# Designing a nanobody against a Staphylococcus peptidase

The target, a Staphylococcus peptidase (possibly one domain of it): MSRLTKLNQSLKEKHLEAVVILSDYNRRYLSGFTGTSGALIITESKQLLITDFRYIEQATSQAPDFTIIKQQGALIDEVKQQLEQLNVQNVGFEGDLVSYDTYLQLSKSYISLISISGLVEQIREVKDESEIAIIQKSC

The starting nanobody, with residues numbered sequentially as for the target: EVQLVESGGGLVQPGGSLRLSCVGSGRMDLVSVMGWYRQAPGQEPEFLARINRNGYASYADSVKGRFTISRDLAKSTVYLQMDYLKPEDTAVYYCNANYVFRSDEAWGQGTQVTVSS

Folding the sequences together gives this model.
Amino acid sequence: MSRLTKLNQSLKEKHLEAVVILSDYNRRYLSGFTGTSGALIITESKQLLITDFRYIEQATSQAPDFTIIKQQGALIDEVKQQLEQLNVQNVGFEGDLVSYDTYLQLSKSYISLISISGLVEQIREVKDESEIAIIQKSC
Amino acid sequence: EVQLVESGGGLVQPGGSLRLSCVGSGRMDLVSVMGWYRQAPGQEPEFLARINRNGYASYADSVKGRFTISRDLAKSTVYLQMDYLKPEDTAVYYCNANYVFRSDEAWGQGTQVTVSS
Repeated sequence: MSRLTKLNQSLKEKHLEAVVILSDYNRRYLSGFTGTSGALIITESKQLLITDFRYIEQATSQAPDFTIIKQQGALIDEVKQQLEQLNVQNVGFEGDLVSYDTYLQLSKSYISLISISGLVEQIREVKDESEIAIIQKSC
Repeated sequence: EVQLVESGGGLVQPGGSLRLSCVGSGRMDLVSVMGWYRQAPGQEPEFLARINRNGYASYADSVKGRFTISRDLAKSTVYLQMDYLKPEDTAVYYCNANYVFRSDEAWGQGTQVTVSS
């Protein structure tokens, strides 16, 4: 079961239509993208990676499960625009990792932001099938 | 921390209405979203509605058109107006608050709503 599938299952349990990921570590963990700027928007049906012109080729190569969106302006403004296009209202965010200023920028809309601090970490603690297969083969 | 107290539950006939109230106290400035859940005996908890600080609301499909969430920021109070009540709406109704910077939640003690003839 993929990390994205586990994440979406947890989001359904929390009644969230989407999650926004802004931290470098969780962005890399969920997408494979190692660039220094970007955001993920993950829903049941869509996986978006938003980044600037510097990283489009890198993101396309590193994050094959994601649709790559080039920023037309500031990252957070693009995140809000993409959430509007997705027509989602209940959105998870990394409340313990983003600044209050970032929270305020995200919250200027009809979107209900719910902190999901710890959710991605919880998924990471459960080893996926590829990790388990490697451990078993080494025995 | 935040404390939440629900009120307004009771016995009502099918087709009737009730208005629930949830009064918050403490660090309400740290709350991003407030909402309502319910739980009937032997059932999983059910999400009903949320309202953000700007007054925008969202609803579970099961209650759209019948339930309305609203808030009074000056009173730190959230309301749930329930119209056209049915026997299947019988449950304990809980108020909930989500913090901006933490994923733990505050819960009220619950208020019983019973819809029966």

All structures and binding changes described here came from a computational model, not from experiment.

## The CDR1 and CDR3 contacts

The first variant, S32G/S103T, had reduced predicted binding compared with the starting design. The binder's Ser32, in CDR1, had packed against target Tyr103 and hydrogen-bonded to the backbone of target Leu113. Glycine, having no side chain, lost that bond and only grazed the tyrosine. In CDR3, Thr103 kept serine's contacts with target Ile116 and Ser117 and added Ser115, but lost a hydrogen bond to the Ser117 backbone. The binder's Phe101 also gained contact with target Tyr103. The extra packing apparently did not make up for two lost hydrogen bonds.

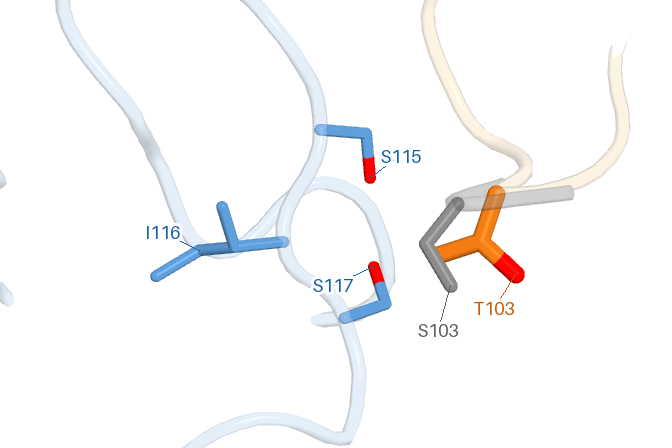
S103T beside target Ser115, Ile116 and Ser117, with the old side chain gray, the new one orange and target residues blue. Dashes in these pictures mark polar contacts in a single prediction; some don't hold up in repeat predictions, and the text doesn't count them.

## CDR2 and the surface around target Asn90

R50T/S58Q greatly reduced predicted binding. From CDR2, Arg50 had hydrogen-bonded to target Asn90 and the backbone of Lys14 and His15, while lying against Ile114. The binder's Ser58 had also bonded to Asn90. The variant could not be placed reliably on the target, so its contacts were unknown, but disturbing both partners of Asn90 at once was a plausible cause.

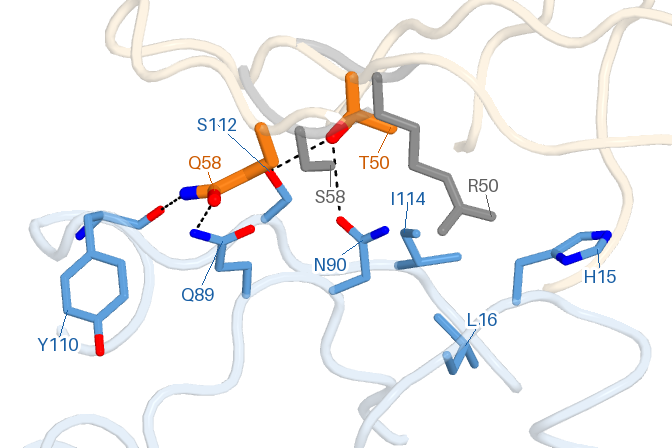
R50T/S58Q with nearby target residues, including His15, Asn90 and Ile114.

With S32W/R50Y, predicted binding again fell far below that of the starting design, and no dependable binding arrangement emerged. Tryptophan is far larger than the serine that had fitted against target Tyr103 and Leu113, and tyrosine's rigid ring cannot mimic arginine's flexible reach and multiple hydrogen-bond donors. Either could have been responsible.

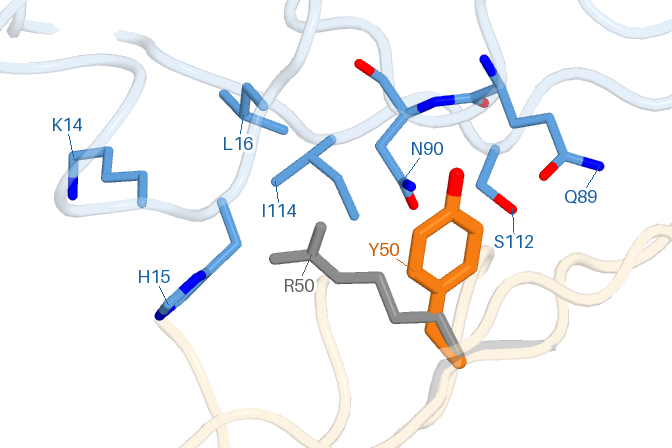
R50Y laid onto the earlier design's pose, near target Lys14, His15, Asn90 and Ile114.

R50N/R53K improved predicted binding and became the best design so far. The binder's Asn50 kept only the hydrogen bond to target Asn90, giving up arginine's contacts with Lys14, His15 and Ile114. Also in CDR2, Arg53 had just brushed target Tyr103, and Lys53 made no lasting contact. These losses did not explain the gain, and neither substitution could be credited alone. They did suggest that arginine's long reach was dispensable at position 50, where a short, neutral amide could still pair with the target's asparagine.

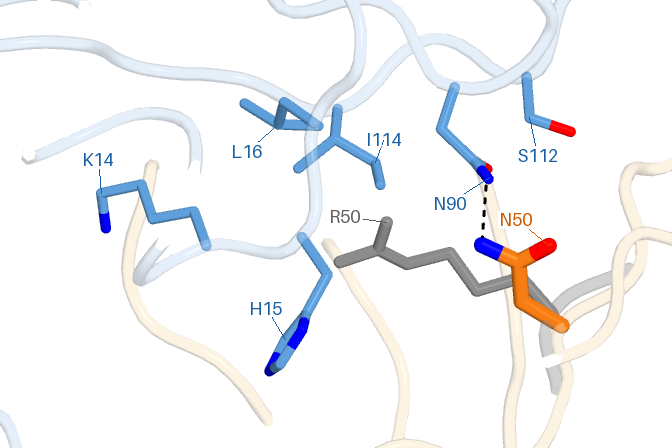
R50N with surrounding target residues, including Lys14, His15, Asn90 and Ile114.

Added to that design, Y56F/S103K reduced predicted binding. Phe56, in CDR2, rested on target Ser109 and Tyr110 just as tyrosine had, despite lacking the hydroxyl. The clearer change was in CDR3, where Lys103 still touched target Ser117 but lost both the bond to its backbone and the contact with Ile116. A long lysine was probably ill suited to a bond made so close to the binder's main chain.

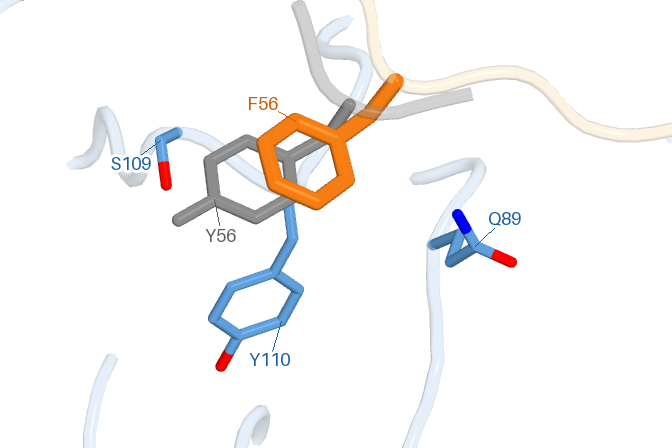
Y56F beside target Gln89, Ser109 and Tyr110.

N52D/S58K also reduced predicted binding, and the nanobody settled in a different orientation. In CDR2, Asn52 had hydrogen-bonded to the backbone of target Tyr110 and Ile111 and lain against Ser112, while Ser58 had bonded to target Asn90. Neither replacement held a stable contact. Asparagine can donate hydrogen bonds to backbone carbonyls and aspartate normally cannot, which may have mattered, as may lysine's extra length.

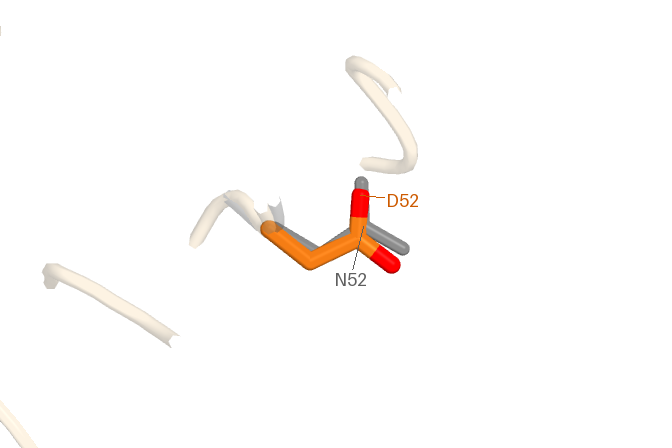
N52D with the old binder laid onto the new pose and no target residue close enough to be drawn.

## Around target Tyr100 and Tyr103

S32Y on its own reduced predicted binding sharply, leaving no trustworthy placement on the target. This isolated the cost of a large residue at binder position 32. Serine had sat close to both target Tyr103 and the Leu113 backbone, and an aromatic ring probably had no room there. The same crowding could have affected the earlier tryptophan.

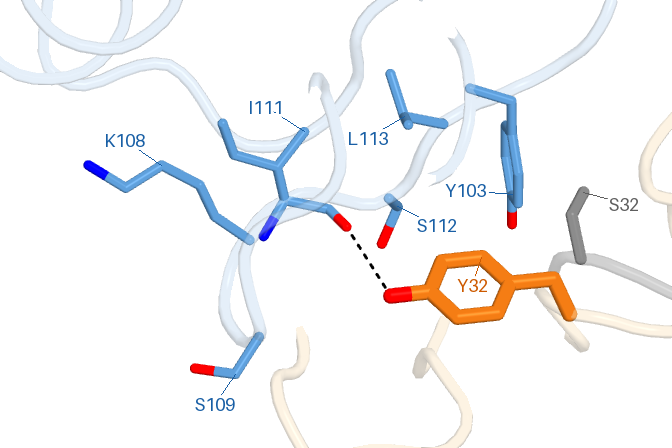
S32Y among target residues including Tyr103, Ile111, Ser112 and Leu113.

The CDR3 pair V100S/S103T brought a large reduction in predicted binding. The binder's Ser100 still touched target Tyr103, but offered less nonpolar surface than valine. Its Thr103 again lacked the bond to the target's Ser117 backbone, and exchanged contact with Ile116 for Asp96. The whole nanobody shifted, so that Ser32 lost its bond to target Leu113 and Asn52 its packing on target Ser112. Loosening CDR3 thus seemed to disturb the other two loops.

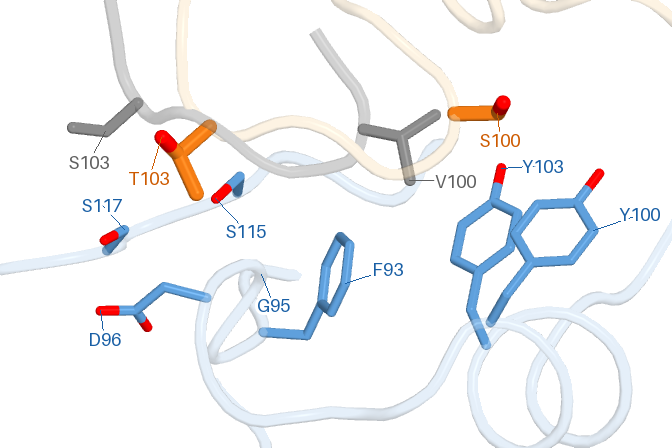
V100S/S103T near target Asp96, Tyr100, Tyr103 and Ser117.

Predicted binding was also greatly reduced by S32R/N98K, for which no convincing complex was found. The binder's Ser32 had occupied the snug site by target Tyr103 and Leu113, and Asn98, in CDR3, had lain against target Ile114. Two long, positively charged side chains were likely hard to accommodate on this largely nonpolar surface.

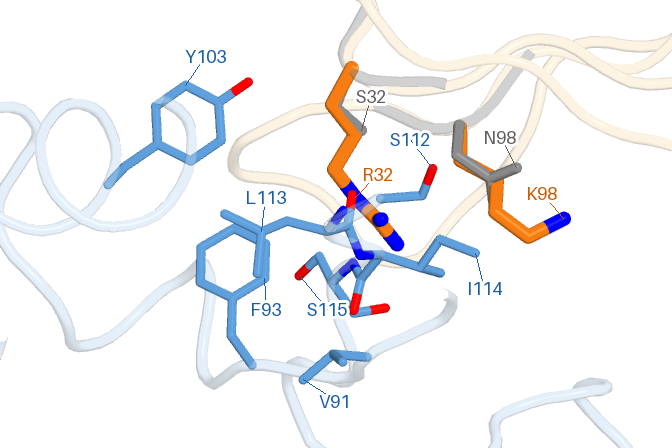
S32R/N98K laid onto the earlier design's pose, near target Tyr103, Leu113 and Ile114.

## Aromatic contacts and the CDR1 and CDR2 loops

Y56N/F101N reduced predicted binding by a wide margin, and its position on the target was uncertain. The binder's Tyr56 had covered target Ser109 and Tyr110, and its Phe101, in CDR3, had packed against target Tyr100. Asparagine is smaller and more polar than either ring, so the variant probably lost broad packing surfaces in two loops at once.

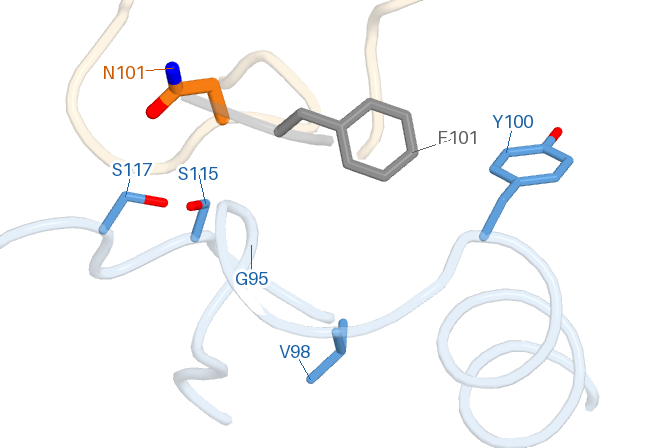
F101N laid onto the earlier design's pose, near target Gly95, Val98 and Tyr100.

S32T/A57G improved predicted binding and joined R50N/R53K in the best design so far. The binder's Thr32 preserved serine's packing on target Tyr103 and its bond to the Leu113 backbone, and added a hydrogen bond to Tyr103. Threonine keeps the hydroxyl and adds only a methyl group, which may have steadied it without crowding the site. In CDR2, Gly57 made the same backbone hydrogen bond to target Gln89 as alanine had. The visible gain was at position 32, although glycine could also have contributed.

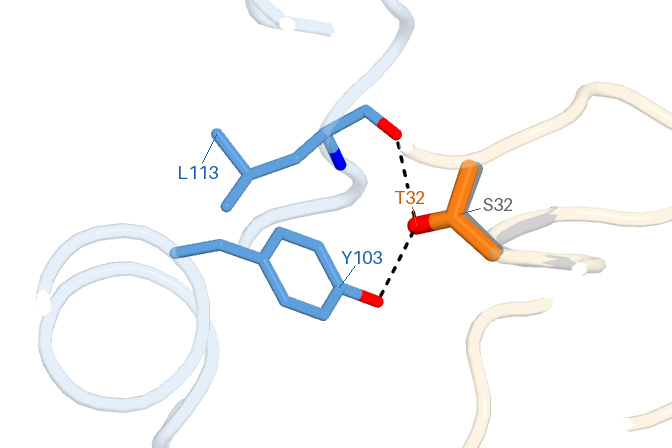
S32T beside target Tyr103 and Leu113.

With L30G/K53I, predicted binding was strongly reduced. Position 30, in CDR1, had no persistent target contact before or after. The binder's Lys53 now grazed target Tyr103, and isoleucine made no stable contact. The larger changes lay elsewhere: Thr32 lost its bond and packing with target Tyr103, and Val100 lost a contact it had by then made with target Tyr100, while Phe101 gained one with target Gly95. The substitutions may have acted indirectly, through loop shape.

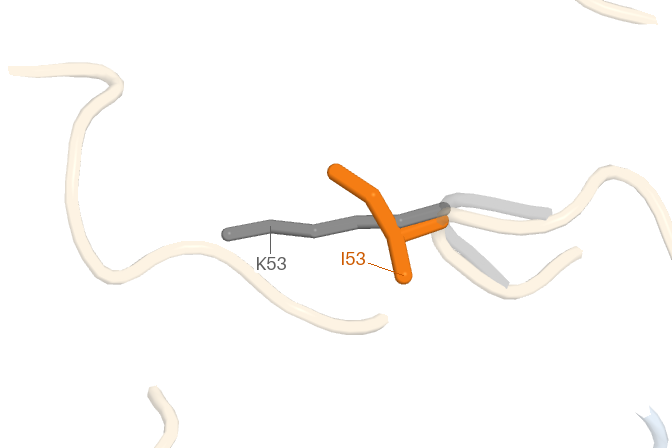
K53I with the old binder laid onto the new pose and no target residue near enough to be drawn.

K53F alone also caused a large reduction in predicted binding. The ring found no steady partner in place of lysine's glancing contact with target Tyr103. The binder's Gly57 lost its backbone bond to target Gln89, while Asn52 gained packing on target Ile111. These modest changes did not fully explain the drop. Taken with the isoleucine variant, the result suggested that this peripheral position preferred a flexible, charged side chain to a hydrophobic one.

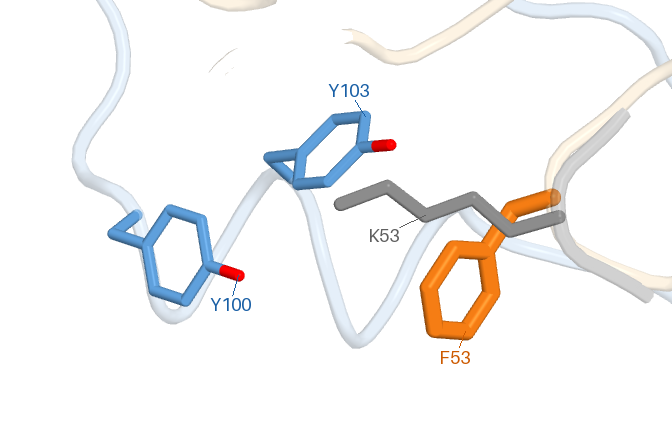
K53F near target Tyr100 and Tyr103.

## Binder position 100 and the target's tyrosines

V100I improved predicted binding and was carried forward. The binder's Ile100 packed against the same two target residues as valine, Tyr100 and Tyr103, both in a helical stretch. With no new partner gained, the likeliest explanation was that one extra carbon filled the space against their rings more completely.

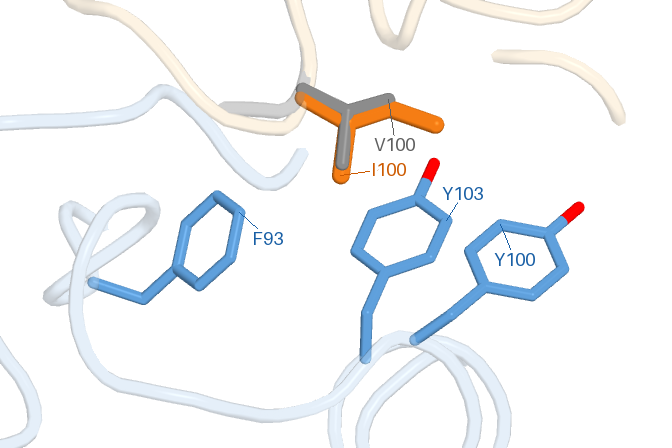
V100I beside target Phe93, Tyr100 and Tyr103.

Y56K/I100Y greatly reduced predicted binding, and the variant had no reliable fit to the target. Lysine removed the binder's ring from target Ser109 and Tyr110. At binder position 100, tyrosine may have been too bulky for the space isoleucine had filled against the two target tyrosines. The two effects could not be separated.

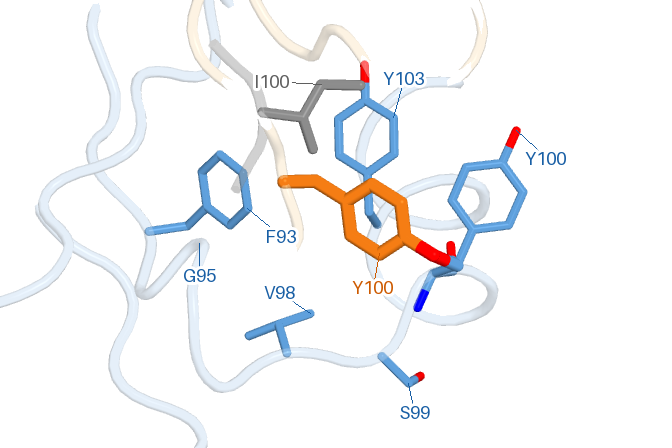
I100Y laid onto the earlier design's pose, near target Phe93, Tyr100 and Tyr103.

## What this target wants from a binder

The best design overall carried S32T/R50N/R53K/A57G/V100I. Its predicted binding was greatly improved over the start, and its interface was modelled with confidence.

Its sequence: EVQLVESGGGLVQPGGSLRLSCVGSGRMDLVTVMGWYRQAPGQEPEFLANINKNGYGSYADSVKGRFTISRDLAKSTVYLQMDYLKPEDTAVYYCNANYIFRSDEAWGQGTQVTVSS

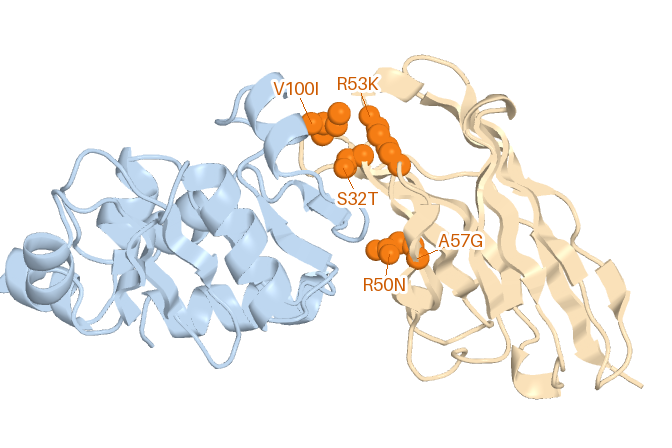
The whole final complex, with the target pale blue, the binder pale orange and side chains that differ from the start as orange spheres.

The predictions favored short polar side chains for hydrogen bonding. On the binder, these were Thr32 against target Tyr103 and the Leu113 backbone, Asn50 and Ser58 against target Asn90, Asn52 against the target backbone around Ile111, and Ser103 against the backbone of target Ser117.

For packing, they favored a medium-sized aliphatic residue at binder position 100, with isoleucine ahead of valine, and rings at positions 56 and 101 against target Tyr110 and Tyr100, respectively. The binder's Val33, on target Ser112 and Ile114, and framework Phe47, on target His15, also contributed contacts but were never varied.

The clearest things to avoid, each shown by a single substitution, were a bulky ring at binder position 32 and a hydrophobic one at 53. Paired substitutions also argued, less directly, against replacing the short hydrogen-bonding residues with long charged ones, changing Asn52 or Ser103, or removing the aromatic rings. The predicted gains came from keeping the central contacts and making mostly small adjustments to their fit.